# Swapping side chains on a minibinder for a Turnera subulata cystatin

A lone tyrosine stands out on this patch of a cystatin domain-containing protein from Turnera subulata. It sits on a helix among mostly polar and charged neighbours, with a strand and loops alongside.

Target: MLLVTIEAGGWAPIKDVEDLHVREVAQYAVSEHGRLKHLQLKLDKVVEGETQKDSGITYRLVLTVEEKGADTKDYTVVVVEENAKLHLKYFKKMT

Starting binder, 75 residues: QEELSEEDEEELRREREEYRRILEEEGFSEETIREFERFFERMKEMLRRYDGYRLDNFFYNANKVLEILRRKKRQ

Here is the predicted structure of the unmutated complex.
Amino acid sequence: MLLVTIEAGGWAPIKDVEDLHVREVAQYAVSEHGRLKHLQLKLDKVVEGETQKDSGITYRLVLTVEEKGADTKDYTVVVVEENAKLHLKYFKKMT
Amino acid sequence: QEELSEEDEEELRREREEYRRILEEEGFSEETIREFERFFERMKEMLRRYDGYRLDNFFYNANKVLEILRRKKRQ
């Protein structure tokens, strides 16, 4: 049995984490979190991620983010895309 | 809510043209150049829509995408 993440309710790994739409979603998460916390954050790269498709698309991504002062840290983020709008649901530093 | 000044809009237009020239000189396909330009326009919408997305973040992100495209081309 091929264990394919079934997109109708399952999580599917993102094959190309450098896809420009994936980058757009990641950039939104970083910008929105920076806004909410009054932080200057810059998106370095998307390390890995998964999507879950239902009525919209939920992205669960691991990002590297540069904080002011030039160090980078890993973050887990969750963004929901619905009706062409993005909503940040989770943004936490990984330890 | 921040609005882009006319000066910022003109800077973004000039920079978009410069990115296009860079991509053309480096031999990227028209399809890839158009993909970058669509990304550029979507990021401009983020500047208008989200207070936390600023011009320095914009150009930082655009340059990271350019790095991505260069890396993919070498592959």

All structures and outcomes here are model predictions, not experimental results. Each round makes swaps in the binder and compares the variant with the parent, the best design so far. Swaps come in pairs, so neither can take sole credit or blame.

## Round 1: Gly52 to Asn, Tyr60 to His

How does this pair compare with the parent?

Result: It is predicted to far outperform it.

In the binder's loop, Gly52 only grazes target Arg35, whereas Asn52 hydrogen-bonds to the backbone of target Ser31. On helix 3, His60 still rests against target Lys42, trading tyrosine's hydrogen bond to target Glu66 for one to the Leu43 backbone. These backbone bonds may anchor the binder more precisely. Both swaps carry forward.

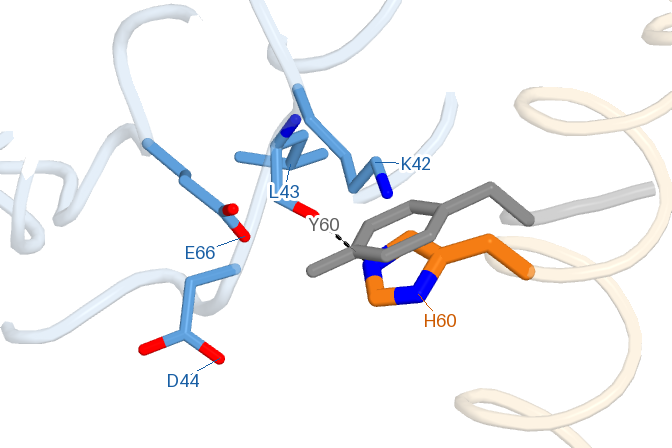
Tyr60 to His near target Lys42, Leu43 and Glu66, with the old side chain gray, the new orange and the target's residues blue. Each close-up shows one of several predicted models, with close polar atoms joined by dashes; a bond that most other predictions lack is treated as absent in the text.

## Round 2: Ile68 to Thr, Arg71 to Tyr

Where does this variant stand?

Result: Behind the parent, by prediction.

On helix 3, Thr68 adds a hydrogen bond to target Glu18, but neutral Tyr71 loses arginine's salt bridge to that residue. The new bond may be poor compensation.

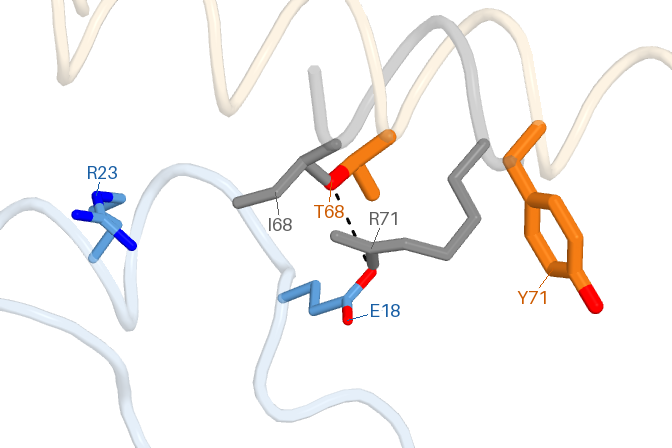
Ile68 to Thr and Arg71 to Tyr, with target Glu18 and Arg23.

## Round 3: Met43 to Glu, Asn52 to His

Do these swaps help or hurt?

Result: They are predicted to hurt badly.

The variant has no reliable placement. In the parent, helix 2's Met43 lies against target Glu24 and Gln27, so glutamate there could bring like charges together. Histidine may also miss Asn52's backbone bond.

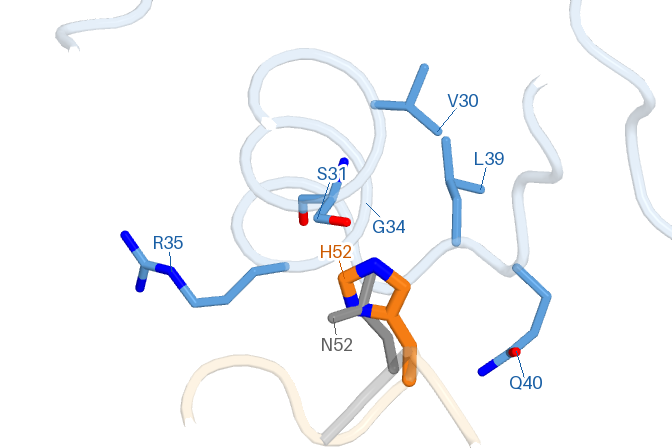
Asn52 to His, overlaid on the parent's pose, near target Ser31 and Gly34.

## Round 4: Phe39 to Ile, Tyr53 to Asp

True or false: this variant binds less well than the parent?

Result: True, according to the prediction.

On helix 2, Ile39 keeps target Leu20 but exchanges Arg23 for Glu24. In the loop, Asp53 gives up tyrosine's contact with target Gln27. The smaller side chains probably cover the target helix less well.

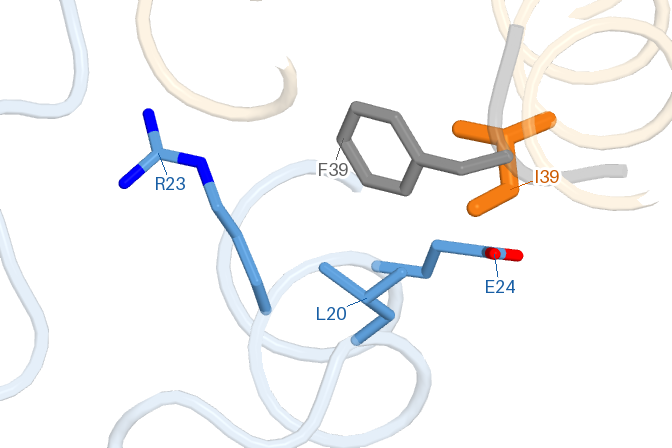
Phe39 to Ile, with target Leu20, Arg23 and Glu24.

## Round 5: Arg42 to Gly, Tyr50 to Arg

Is binding tighter or looser?

Result: Much looser, the model predicts.

Gly42 loses arginine's salt bridge to target Glu24 and may destabilize helix 2. In the loop, Arg50 pairs with target Glu32 and touches Tyr28, but lacks the ring's packing against Ser31, Glu32 and Arg35.

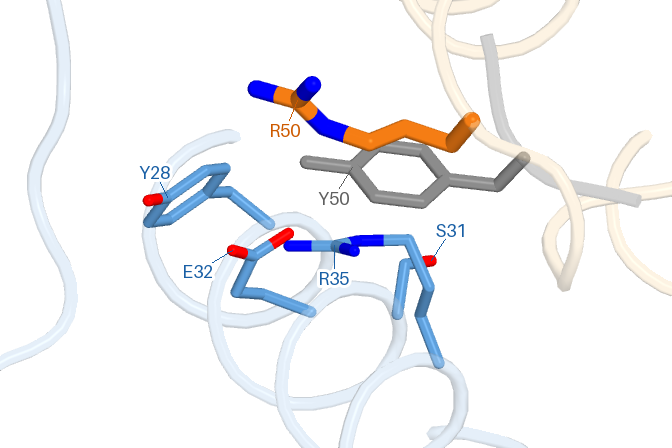
Tyr50 to Arg, with target Tyr28, Ser31, Glu32 and Arg35.

## Round 6: Asn61 to Lys, Lys64 to Gln

How do these helix 3 swaps measure up?

Result: They probably fall far short of the parent.

The model cannot place this variant with confidence. The parent's Asn61 hydrogen-bonds to target Arg23 and Gln27, and its Lys64 forms a salt bridge with target Asp44. Lysine at 61 might repel Arg23.

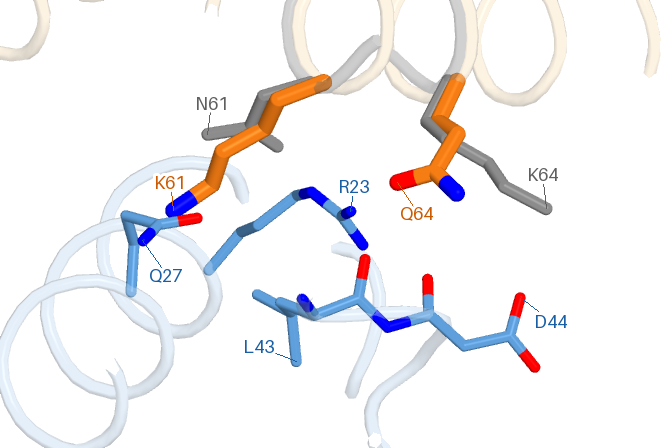
Asn61 to Lys and Lys64 to Gln, overlaid on the parent's pose, near target Arg23, Gln27 and Asp44.

## Round 7: Phe39 to Leu, Arg54 to Lys

Is this variant ahead or behind?

Result: Far behind in the prediction.

Leu39 touches target Glu24 but leaves Leu20 and Arg23, which phenylalanine covers. The loop's Arg54 only brushes target Gln40, and Lys54 holds no lasting contact, so the missing ring is the likelier cause.

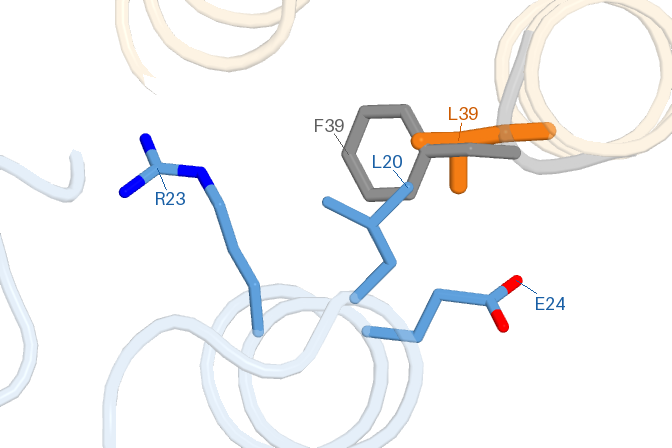
Phe39 to Leu, with target Leu20, Arg23 and Glu24.

## Round 8: Arg42 to Tyr, Tyr50 to Asn

Does this pair hurt or help?

Result: It is expected to hurt greatly.

No dependable pose emerges. Tyrosine cannot reproduce Arg42's salt bridge with target Glu24, and asparagine is probably too small to span target Ser31, Glu32 and Arg35 as Tyr50 does.

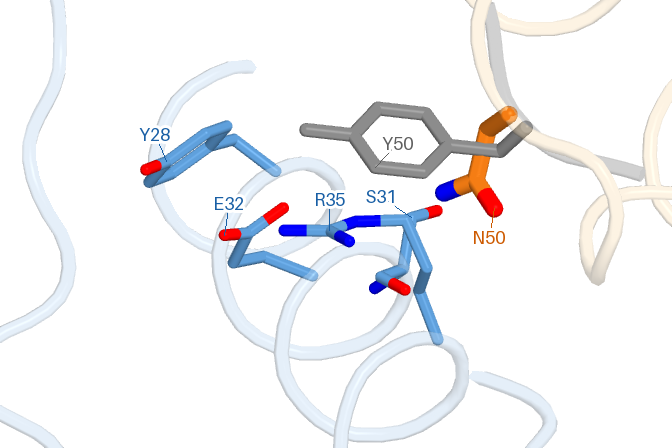
Tyr50 to Asn, overlaid on the parent's pose, near target Ser31, Glu32 and Arg35.

## Round 9: Tyr53 to Met, Lys64 to Ala

True or false: these swaps weaken binding?

Result: False; predicted binding improves.

Met53 only skims target Gln27, where tyrosine packs, and Ala64 surrenders the salt bridge to target Asp44. Those losses do not explain the gain, but the binder may settle better: its Asn57 now hydrogen-bonds to the backbone of target Leu41, and its Asn61 packs against target Gln27. This variant becomes the parent.

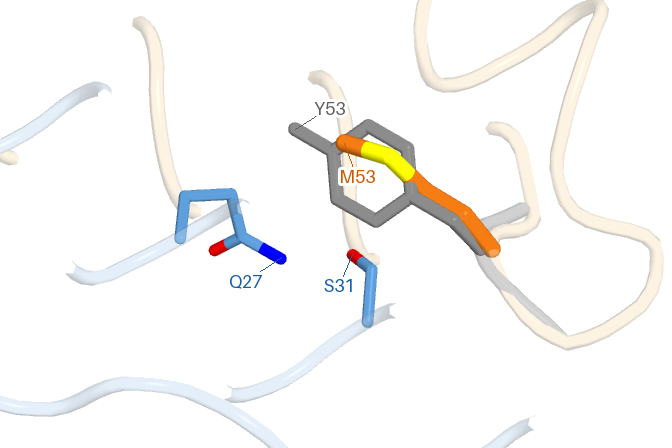
Tyr53 to Met, with target Gln27 and Ser31.

## Round 10: Glu35 to Gln, Arg71 to Met

Does this variant hold more tightly or more loosely?

Result: Far more loosely, as modelled.

On helix 2, Gln35 removes a like charge near target Asp19, but nearly loses glutamate's contact with target Leu20. Met71 drops the salt bridge to target Glu18. The losses seem to outweigh any relief from repulsion.

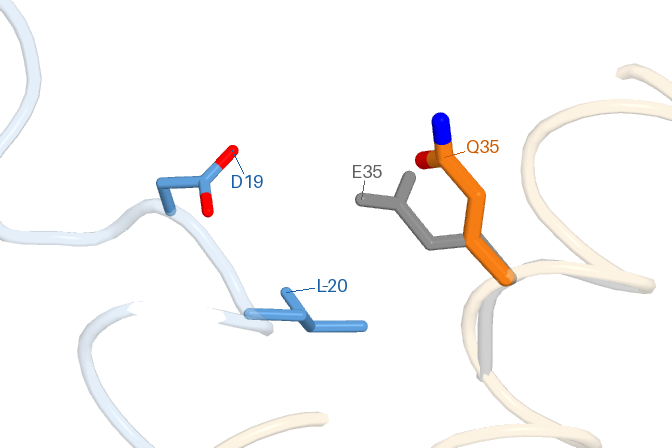
Glu35 to Gln, with target Asp19 and Leu20.

## Round 11: Phe39 to Met, Arg42 to Pro

How do these helix 2 swaps fare?

Result: They are predicted to do far worse than the parent.

The binder's position becomes uncertain. The swaps remove the ring lying across target Leu20, Arg23 and Glu24, and the arginine paired with Glu24. Proline, lacking a backbone amide hydrogen, may also kink the helix.

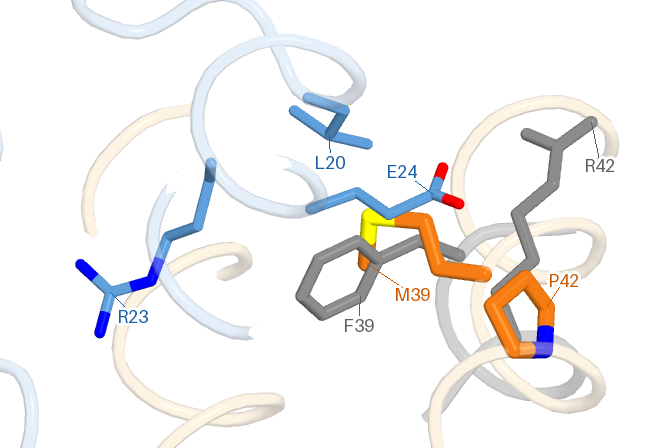
Phe39 to Met and Arg42 to Pro, overlaid on the parent's pose, with target Leu20, Arg23 and Glu24.

## Round 12: Met43 to Phe, Asn52 to Ala

Where does this pair land?

Result: Its predicted binding trails the parent's by a long way.

Phe43 keeps target Gln27 but loses Glu24, perhaps because a rigid ring fits less readily than methionine. Ala52 touches target Arg35 but cannot make asparagine's bond to the Ser31 backbone. The binder's Tyr50 also loses its hydrogen bond to target Glu32.

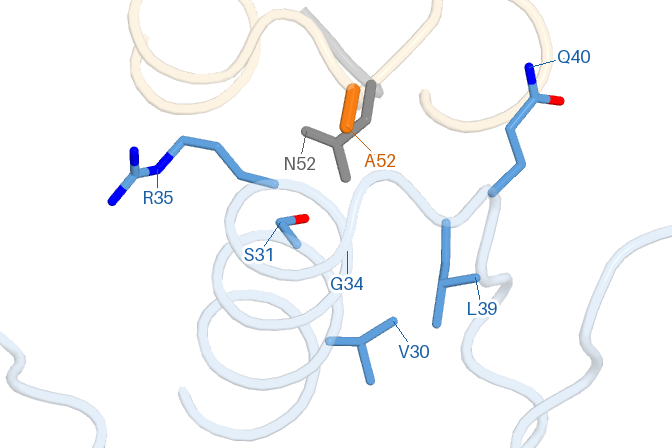
Asn52 to Ala, near target Ser31, Gly34 and Arg35.

## Round 13: Leu69 to Met, Arg71 to Phe

Are these helix 3 swaps a help or a hindrance?

Result: A large hindrance, the model suggests.

There is no trustworthy pose to inspect. The parent's Leu69 hardly reaches target Leu20, so suspicion falls on replacing Arg71, the charged partner of target Glu18.

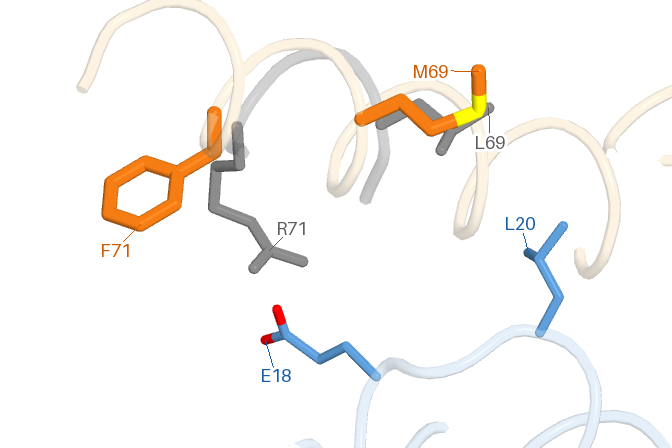
Leu69 to Met and Arg71 to Phe, with target Glu18 and Leu20.

## Round 14: Met46 to Leu, Val65 to Ala

True or false: binding falls below the parent's?

Result: False; it is predicted to be stronger.

On helix 2, Leu46 lets go of target Glu24 but stays against Gln27 and Tyr28. On helix 3, Ala65 keeps valine's contact with target Leu20, which the binder's Ile68 now reaches too. The smaller side chain may allow a closer fit, and both new residues favor helices. Both swaps carry forward.

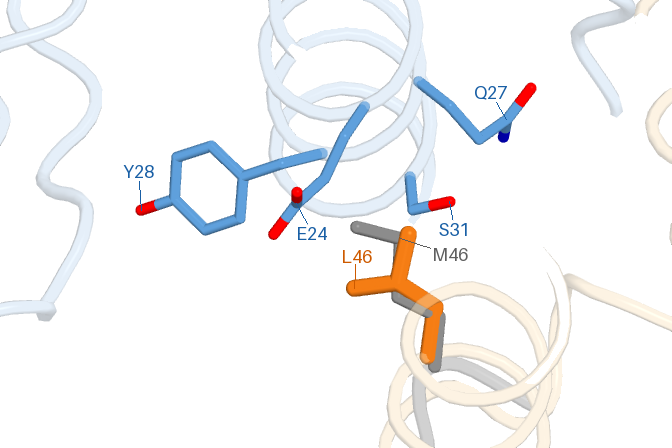
Met46 to Leu, near target Glu24, Gln27 and Tyr28.

## Round 15: Asn61 to Gly, Ile68 to Leu

Does the grip tighten or loosen?

Result: It is computed to loosen sharply.

Gly61 forfeits asparagine's hydrogen bonds to target Arg23 and Gln27. Leu68 retains target Glu18 but loses Leu20, which also slips away from the binder's Ala65. Helix 3 appears less well seated.

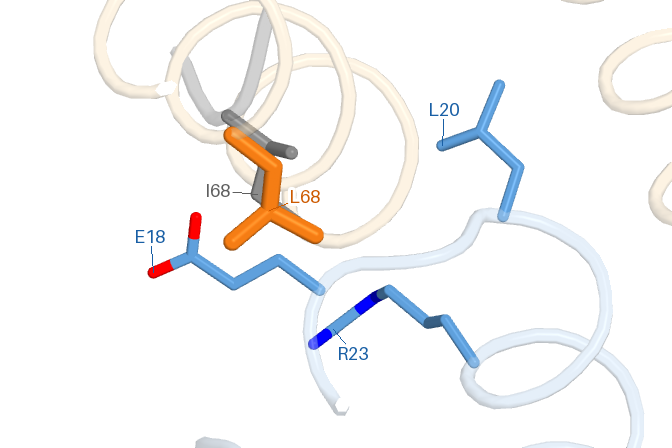
Ile68 to Leu, with target Glu18, Leu20 and Arg23.

## Round 16: Phe39 to Tyr, Leu46 to His

How does this variant compare with the parent?

Result: It probably underperforms by a wide margin.

Both new side chains keep the old packing and add hydrogen bonds, Tyr39 to target Arg23 and His46 to target Ser31. However, the binder's Asn52 shifts its backbone bond from target Ser31 to Leu39, and its Met43 leaves target Glu24. Burying polar groups may cost more than the new bonds repay.

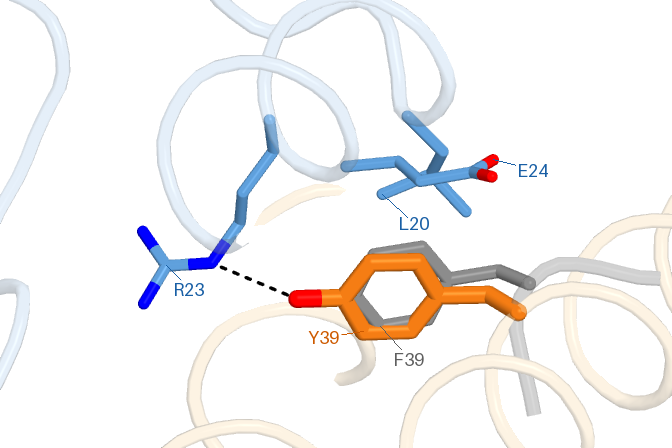
Phe39 to Tyr, with target Leu20, Arg23 and Glu24.

## What this target wants

The best design comes from round 14 and carries Asn52, His60, Met53, Ala64, Leu46 and Ala65. It is predicted to bind far better than the start, with a confidently modelled interface.

Final binder: QEELSEEDEEELRREREEYRRILEEEGFSEETIREFERFFERMKELLRRYDNMRLDNFFHNANAALEILRRKKRQ

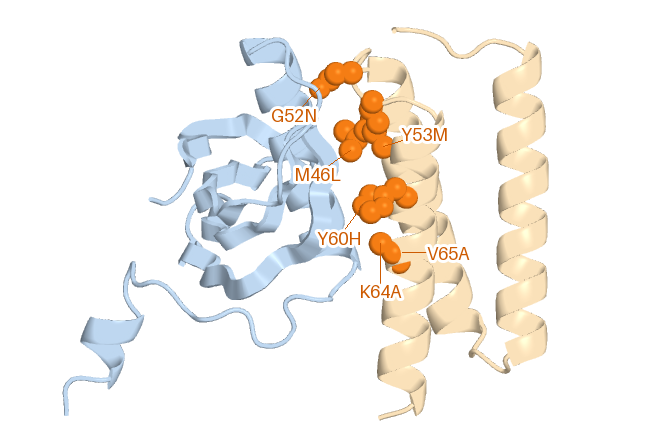
The final complex, with the target pale blue, the binder pale orange and the changed side chains as orange spheres.

The predictions favor nonpolar binder side chains along the target helix: Phe39 over target Leu20, Arg23 and Glu24, Met43 and Leu46 around target Gln27 and Tyr28, and Ala65 and Ile68 against target Leu20.

They also favor well-placed polar groups: binder Asn52 and His60 for the target's backbone, Asn61 for target Arg23 and Gln27, and Tyr50 for target Glu32. Positive charges suit the acidic spots, with binder Arg42 beside target Glu24, and Arg71 and Lys72 at target Glu18 and Asp16. Lys64's salt bridge appears dispensable.

With the caution that every swap had a partner, the predictions argue against replacing Phe39, Tyr50 or the two asparagines at 52 and 61, removing the charge at 42 or 71, or putting polar side chains at 43 and 46.